How do you hold on to a surface where oily patches lie among charged side chains? Covering the nonpolar parts is generally favorable, but any charge or polar group stripped of its water along the way needs a new partner. That was the problem posed by our target, a bacterial ParE-like toxin domain protein from a type II toxin-antitoxin system. Its site combined an acidic helix, exposed strands and loops.

The target sequence: MSYAVEQTRRFSRQYKKLHDNVATDVDDAVDLIAGQPSIGERKKGDLADLFVYNFCSQGQLYLLGYTLDEGVQLVYLETIGPHENFDRDSNPNQRWAAHRSTNPVF

The starting minibinder, 91 residues long: MLSREELLRLYRRILADLRAATSDIEALHVYNKQGVHFEELPYEDELPPEVRAVYREAQDAAAPRNARRRARRAAAGEAGRAPWRRDDDDQ

The two are predicted to dock like this:
Amino acid sequence: MSYAVEQTRRFSRQYKKLHDNVATDVDDAVDLIAGQPSIGERKKGDLADLFVYNFCSQGQLYLLGYTLDEGVQLVYLETIGPHENFDRDSNPNQRWAAHRSTNPVF
Amino acid sequence: MLSREELLRLYRRILADLRAATSDIEALHVYNKQGVHFEELPYEDELPPEVRAVYREAQDAAAPRNARRRARRAAAGEAGRAPWRRDDDDQ
């Protein structure tokens, strides 16, 4: 069956800022992820692997970042936004890793 | 890094697939099915002009489907919402 879904406060804030058209597509994307959590691309993370599901909304590329707890079949929605804001304004690794990657120099 | 001509072909395929899509799921996946990583794509303001023009055509092509989908979701109301959305006062 499908996974249960929870969201972070960051995802909630980002979702509230979306155009209604985009929010509708995000709803469908979340349903797909809950029904098949493996559709996102796994990104190796410091604390947990991040999955990124990319999709088209209004002809634009959007990214939805989520994590999984397979033990309790839970999808945890982490971030959502258009591609051009995703890398420029907030690095997904920085946001989830609190940008403390522990690199001592450089 | 994709060349200008590779970008043009890619975005023309995206536009064609958006126009041809017969389901909402198919329309969602038009970028996914191209096999490129999102990190390899330029931002909109960095696209070559003719590629940006195709990108804007894709936005126009998506508008009717998005409008119908939004109306359908709104008509479904509270009963049609996923549990994670039901506390709308705070959203």

All the structures and binding outcomes here were predicted by a model rather than measured. Each mutant was built on the running best and compared with it, beginning with the starting design.

## Mutant 1: H29Y

H29Y, in binder helix 2, was predicted to destabilize the complex severely. The histidine had rested against target Y53 and hydrogen-bonded to it. With tyrosine, the binder could not be placed reliably, so we can only infer that the larger ring did not suit that geometry.

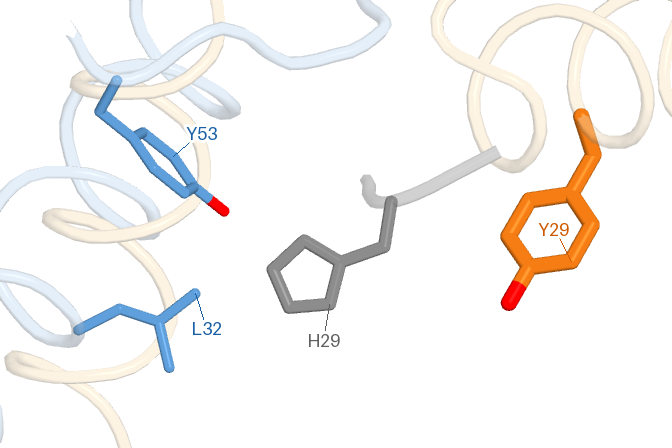
H29Y laid onto the earlier pose, with the old side chain in gray, the new one in orange and target L32 and Y53 in blue. Here and below, any dashes link polar atoms that lie close in one sampled model; the description keeps to bonds found in a majority of the models.

## Mutant 2: Y31N

Two residues along, Y31N was expected to hurt badly. The tyrosine had covered target C56 and L61, and the mutant gave no trustworthy arrangement. A small, polar amide was probably a poor replacement for that nonpolar surface.

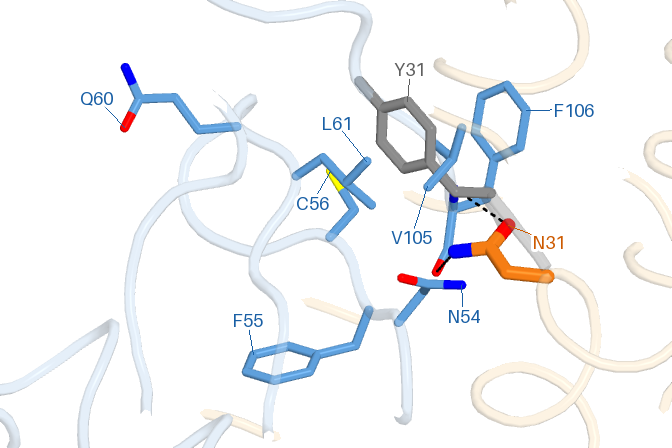
Y31N with nearby target residues, including C56 and L61.

## Mutant 3: I25A/Y55F/Q59K

For I25A/Y55F/Q59K, the prediction was a large destabilization. Binder I25, in helix 2, had touched target L32, while in helix 3, Y55 had met target Q60 and Q59 had met target G59 and Q60. No dependable pose emerged, and the effects of lost bulk, a missing hydroxyl and a new charge could not be separated.

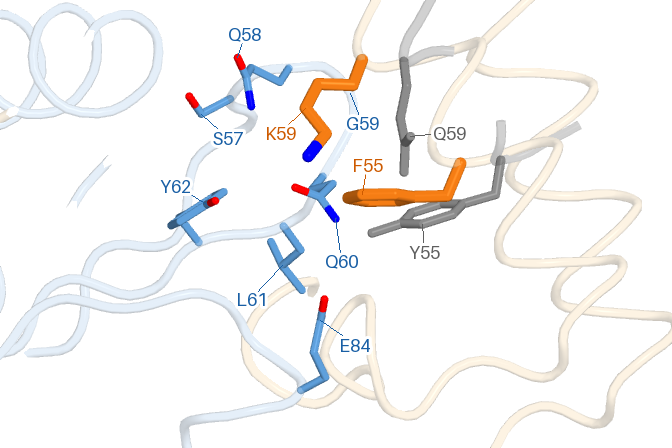
Y55F and Q59K laid onto the earlier pose, near target Q58, G59 and Q60.

## Mutant 4: F38Y

F38Y, in the loop after binder helix 2, was predicted to stabilize the complex. Phenylalanine had nestled among target K43, V52, L63 and H83. Tyrosine kept the packing with V52 and L63 and the backbone hydrogen bond to H83, and added a hydrogen bond to K43. A ring with a polar tip plausibly suited a nonpolar patch with a charged rim. Although salt bridges from binder R69 and R73 were lost, this became the running best.

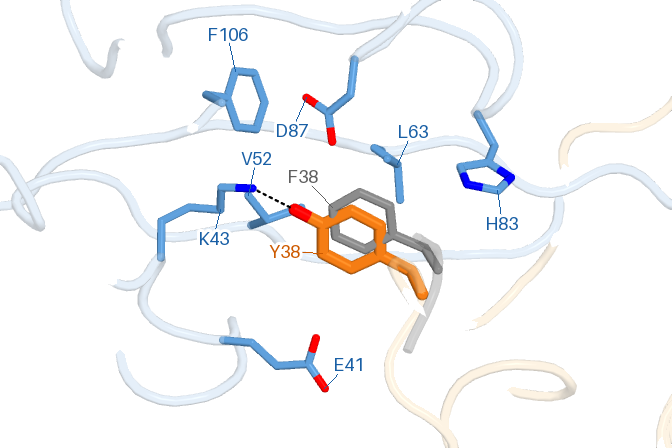
F38Y among target K43, V52, L63 and H83.

## Mutant 5: R70Y

In binder helix 3, R70Y was expected to help a great deal. The arginine had only grazed target N21. Tyrosine lay across target N21, T24 and D25 and hydrogen-bonded to D25, and the binder shifted, trading some contacts elsewhere. You might expect an acidic helix to prefer arginine, but a ring that covered the surface apparently offered more than a poorly engaged charge. R70Y was carried forward with F38Y.

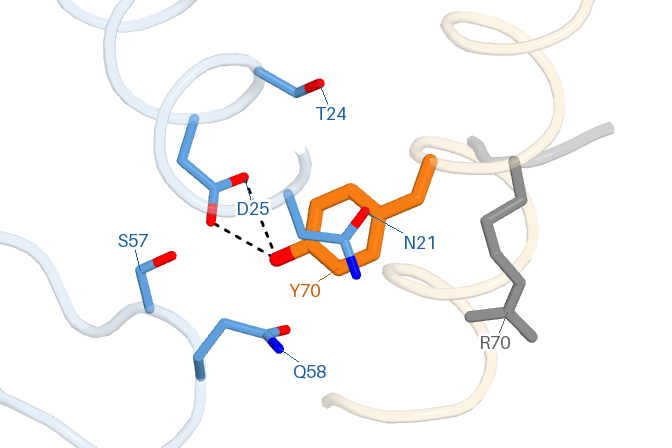
R70Y beside target N21, T24 and D25, with the old binder laid onto the new pose.

## Mutant 6: N32G/Q59M/A63E

N32G/Q59M/A63E was predicted to destabilize the complex greatly. Binder N32, in helix 2, had hydrogen-bonded to the backbone of target I39 and N54 and leaned on Y53 and N54. Glycine retained only a backbone link to N54. In helix 3, M59 added contact with target C56, while E63 found no lasting partner. Losing the asparagine looked the likeliest cause, though this mutant did not isolate it.

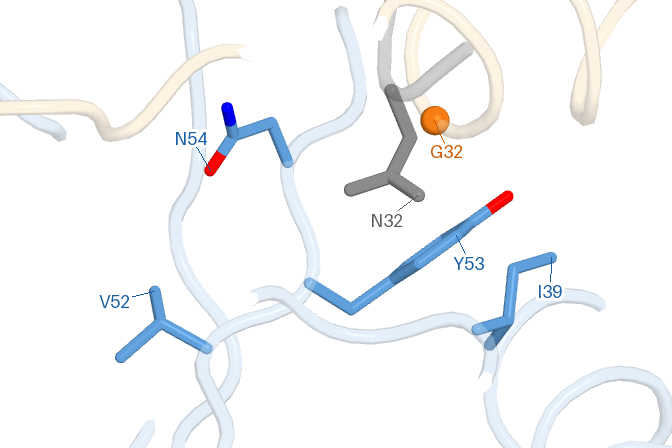
N32G facing target I39, V52, Y53 and N54.

## Mutant 7: Y31V

Y31V was expected to hurt substantially. Where tyrosine had touched target C56, valine met target F106, at the end of the chain. The binder moved, separating its H37 from target E41 and its Y38 from target V52. In this background, the smaller side chain seemed unable to hold the earlier arrangement.

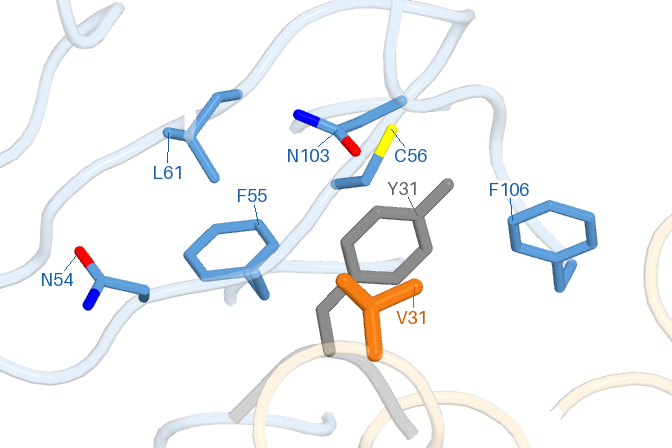
Y31V with target N54, C56, L61 and F106.

## Mutant 8: N32V

With N32V, the complex was predicted to be far less stable, and the model settled on no convincing pose. Valine is close to asparagine in size, but its side chain cannot hydrogen-bond to the backbone of target I39 and N54. That suggested the amide itself mattered.

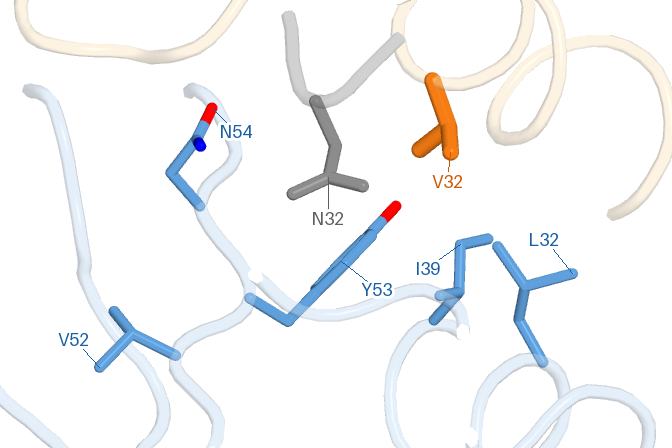
N32V near target I39, Y53 and N54.

## Mutant 9: R85E

R85E, in the binder's tail, was expected to hurt considerably. Arginine had lain against target Y15, whereas glutamate hydrogen-bonded to target Q7. The pose changed, and binder H29 lost contact with target L32. The new bond apparently did not repay the lost packing, although the charge reversal may also have contributed.

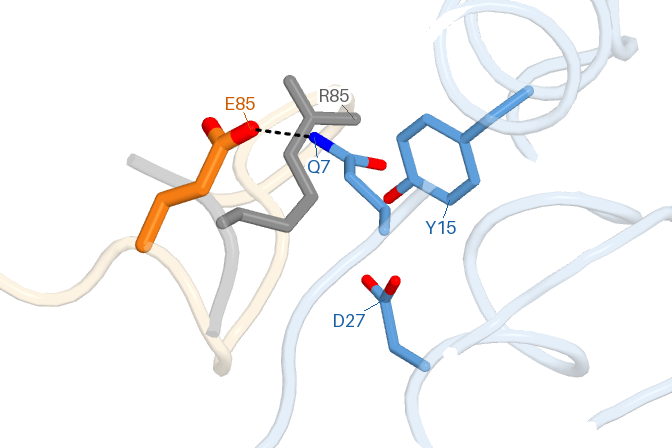
R85E with target Q7, Y15 and D27.

## Mutant 10: Y31V/Q59M/A63E

Y31V/Q59M/A63E was predicted to stabilize the complex strongly. In a shifted pose, binder V31 touched target N54, and M59 spread over target C56, G59 and Q60, where glutamine had reached only G59. Unlike the alanine before it, E63 engaged the target, hydrogen-bonding to the backbone of Q58 and G59.

Notice that each substitution had already appeared in a mutant expected to hurt. Perhaps methionine took over the coverage of target C56 that tyrosine gave up, this time with binder N32 intact. All three substitutions entered the running best.

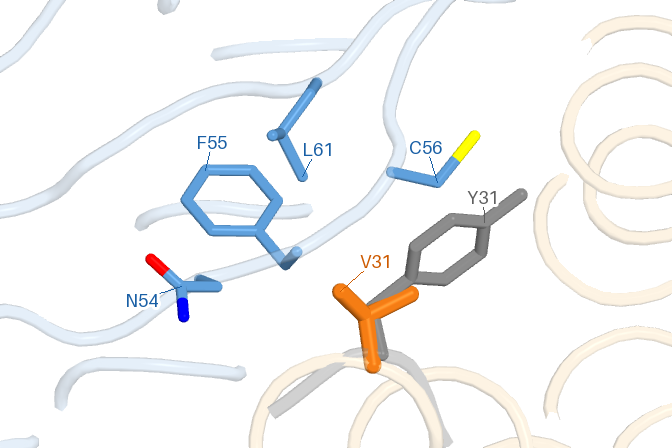
Y31V beside target N54, F55, C56 and L61.

## Mutant 11: L28W

Back in binder helix 2, L28W was expected to hurt greatly. Leucine had fitted against target D25, D28 and F55, and tryptophan reached A29 and L32 as well. But the binder was displaced, and its N32 lost hydrogen bonds to the backbone of target I39 and N54. The bulky ring probably gained its contacts at the expense of more valuable ones.

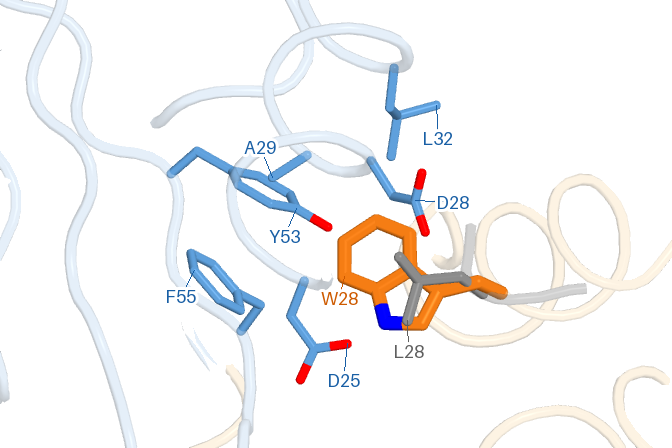
L28W among target D25, D28, L32 and F55, with the old binder laid onto the new pose.

## Mutant 12: H37R/A62V/E63M

H37R/A62V/E63M was predicted to destabilize the complex. Binder residue 37 left target E41 for R42 and K44, and nearby binder E39 lost its salt bridge to target K43. V62 added contact with target S57, while M63 touched target Q58 and G59 without glutamate's hydrogen bonds. Arginine may have sat poorly beside that basic stretch, but no single substitution could be blamed.

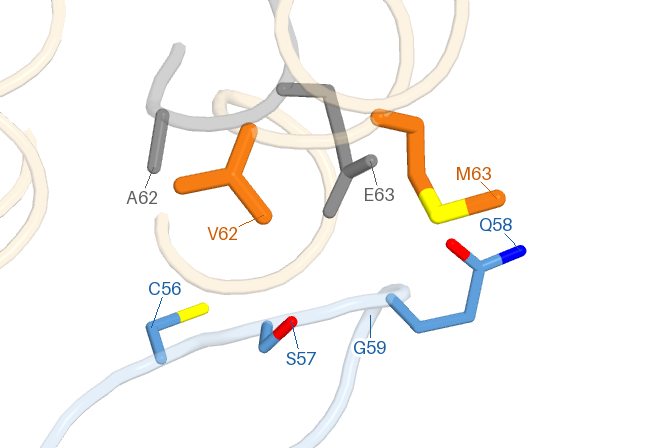
E63M and A62V alongside target C56, S57, Q58 and G59.

## Mutant 13: G35Y/L41N/W84V

The loop substitutions G35Y/L41N/W84V were expected to hurt severely. Y35 picked up target N54, and N41 packed against target L61 and H83. However, binder W84 had been surrounded by target V5, Q7, F11, Y15, V30 and L77, and valine held on to none of them. Vacating that largely hydrophobic pocket was a plausible cause, though binder Y38 also lost hydrogen bonds.

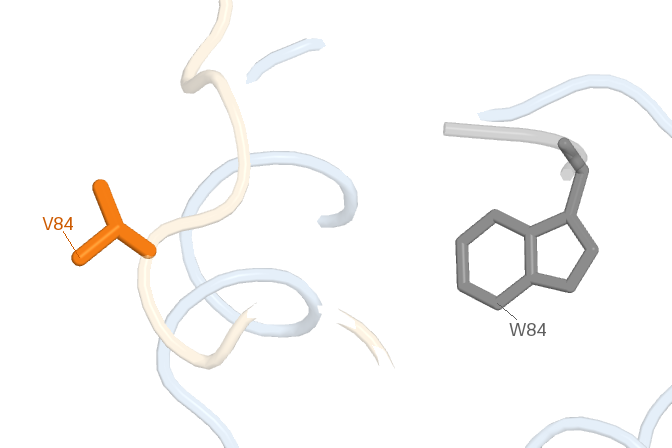
W84V with the old binder laid onto the new pose and no target residue close enough to draw.

## Mutant 14: N32S/H37S/A82G

N32S/H37S/A82G brought a large predicted destabilization. Binder S32 still bonded to the backbone of target I39 but no longer to N54, which also lost its contacts with binder V31 and V36. New hydrogen bonds, from S37 to target E41 and from the G82 backbone to target Y15, apparently did not compensate. Serine may have been too short to bridge as N32 had, although the other substitutions clouded that reading.

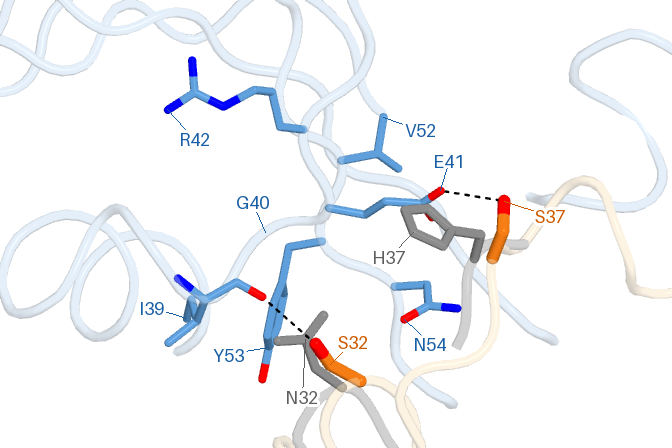
N32S and H37S near target I39, E41, Y53 and N54.

## Mutant 15: I25Q/H37L/Y38F

I25Q/H37L/Y38F was expected to hurt. Binder Q25 kept target L32 but lost D28, and L37 touched target E41 as histidine had. F38 stayed on its nonpolar patch without tyrosine's hydrogen bonds to target K43 and D87. This agreed with the earlier preference for the hydroxyl, though all three changes could have contributed.

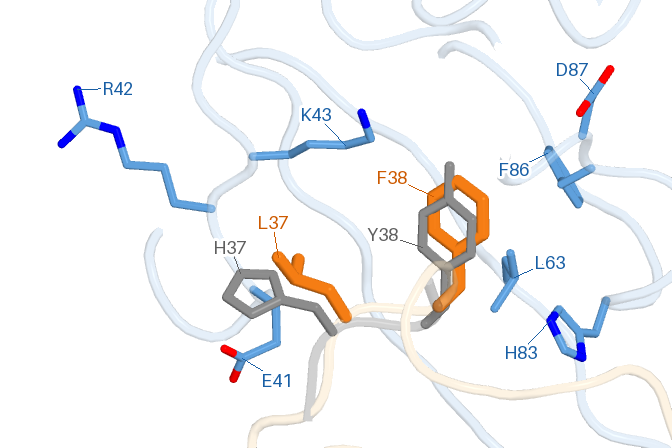
Y38F and H37L with target E41, K43, L63 and D87.

## Mutant 16: E63A

E63A was predicted to leave stability about the same. Alanine gave up the hydrogen bonds to the backbone of target Q58 and G59, so these were apparently worth little, perhaps because water served as well. That pointed to Y31V and Q59M together as the source of the gain in mutant 10. The running best kept E63.

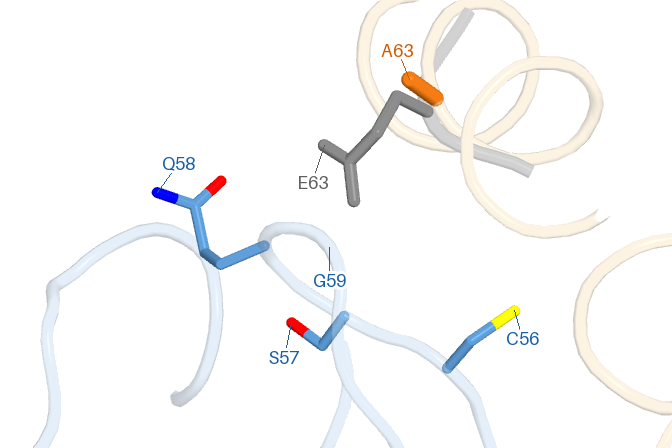
E63A next to target C56, S57, Q58 and G59.

## Mutant 17: R73N

R73N, in binder helix 3, was predicted to destabilize the complex sharply. Arginine had rested on target T24 and formed a salt bridge with target D28. The mutant could not be positioned with confidence, but a short, neutral asparagine presumably lacked both the reach and the charge.

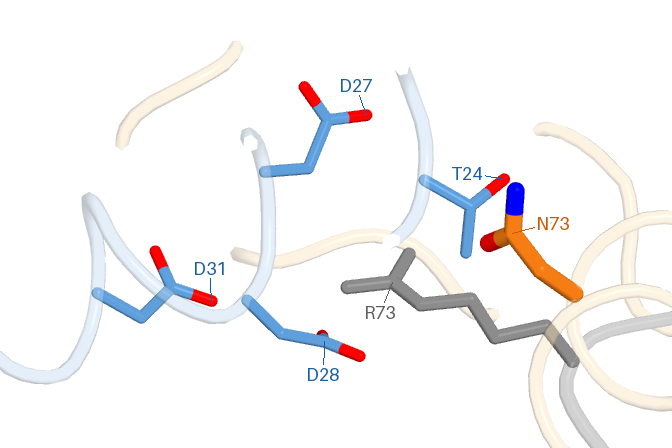
R73N laid onto the earlier pose, near target T24, D27, D28 and D31.

## What this target asked of a binder

The best design overall was mutant 10, carrying Y31V/F38Y/Q59M/A63E/R70Y relative to the start. It was predicted to form a far more stable complex than the starting design, with a confidently modelled interface.

Its sequence: MLSREELLRLYRRILADLRAATSDIEALHVVNKQGVHYEELPYEDELPPEVRAVYREAMDAAEPRNARRYARRAAAGEAGRAPWRRDDDDQ

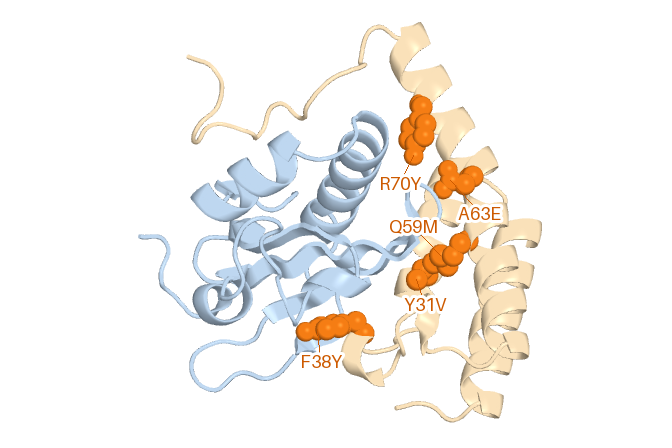
The whole final complex, with the target in pale blue, the binder in pale orange and side chains that differ from the start as orange spheres.

Along binder helix 2, the predictions favored a precise fit: leucine rather than tryptophan at 28, histidine at 29 against target Y53, and asparagine at 32 to bond with the target backbone. Facing the acidic helix, they favored tyrosine at binder position 70 for coverage and arginine at 73 for a salt bridge. In the binder's loops, they favored tyrosine at 38, arginine at 85 against target Y15 and, on less direct evidence, tryptophan at 84 in the hydrophobic pocket.

Near target C56, the predictions favored nonpolar cover, from binder Y31 or, better, from M59 combined with V31. Binder position 63 accepted either glutamate or alanine. They argued against enlarging binder residues 28 and 29, shrinking 31 on its own, removing the amide at 32, neutralizing 73 or reversing the charge at 85. Overall, the predictions favored side chains that covered the target's surface while leaving its key polar groups paired.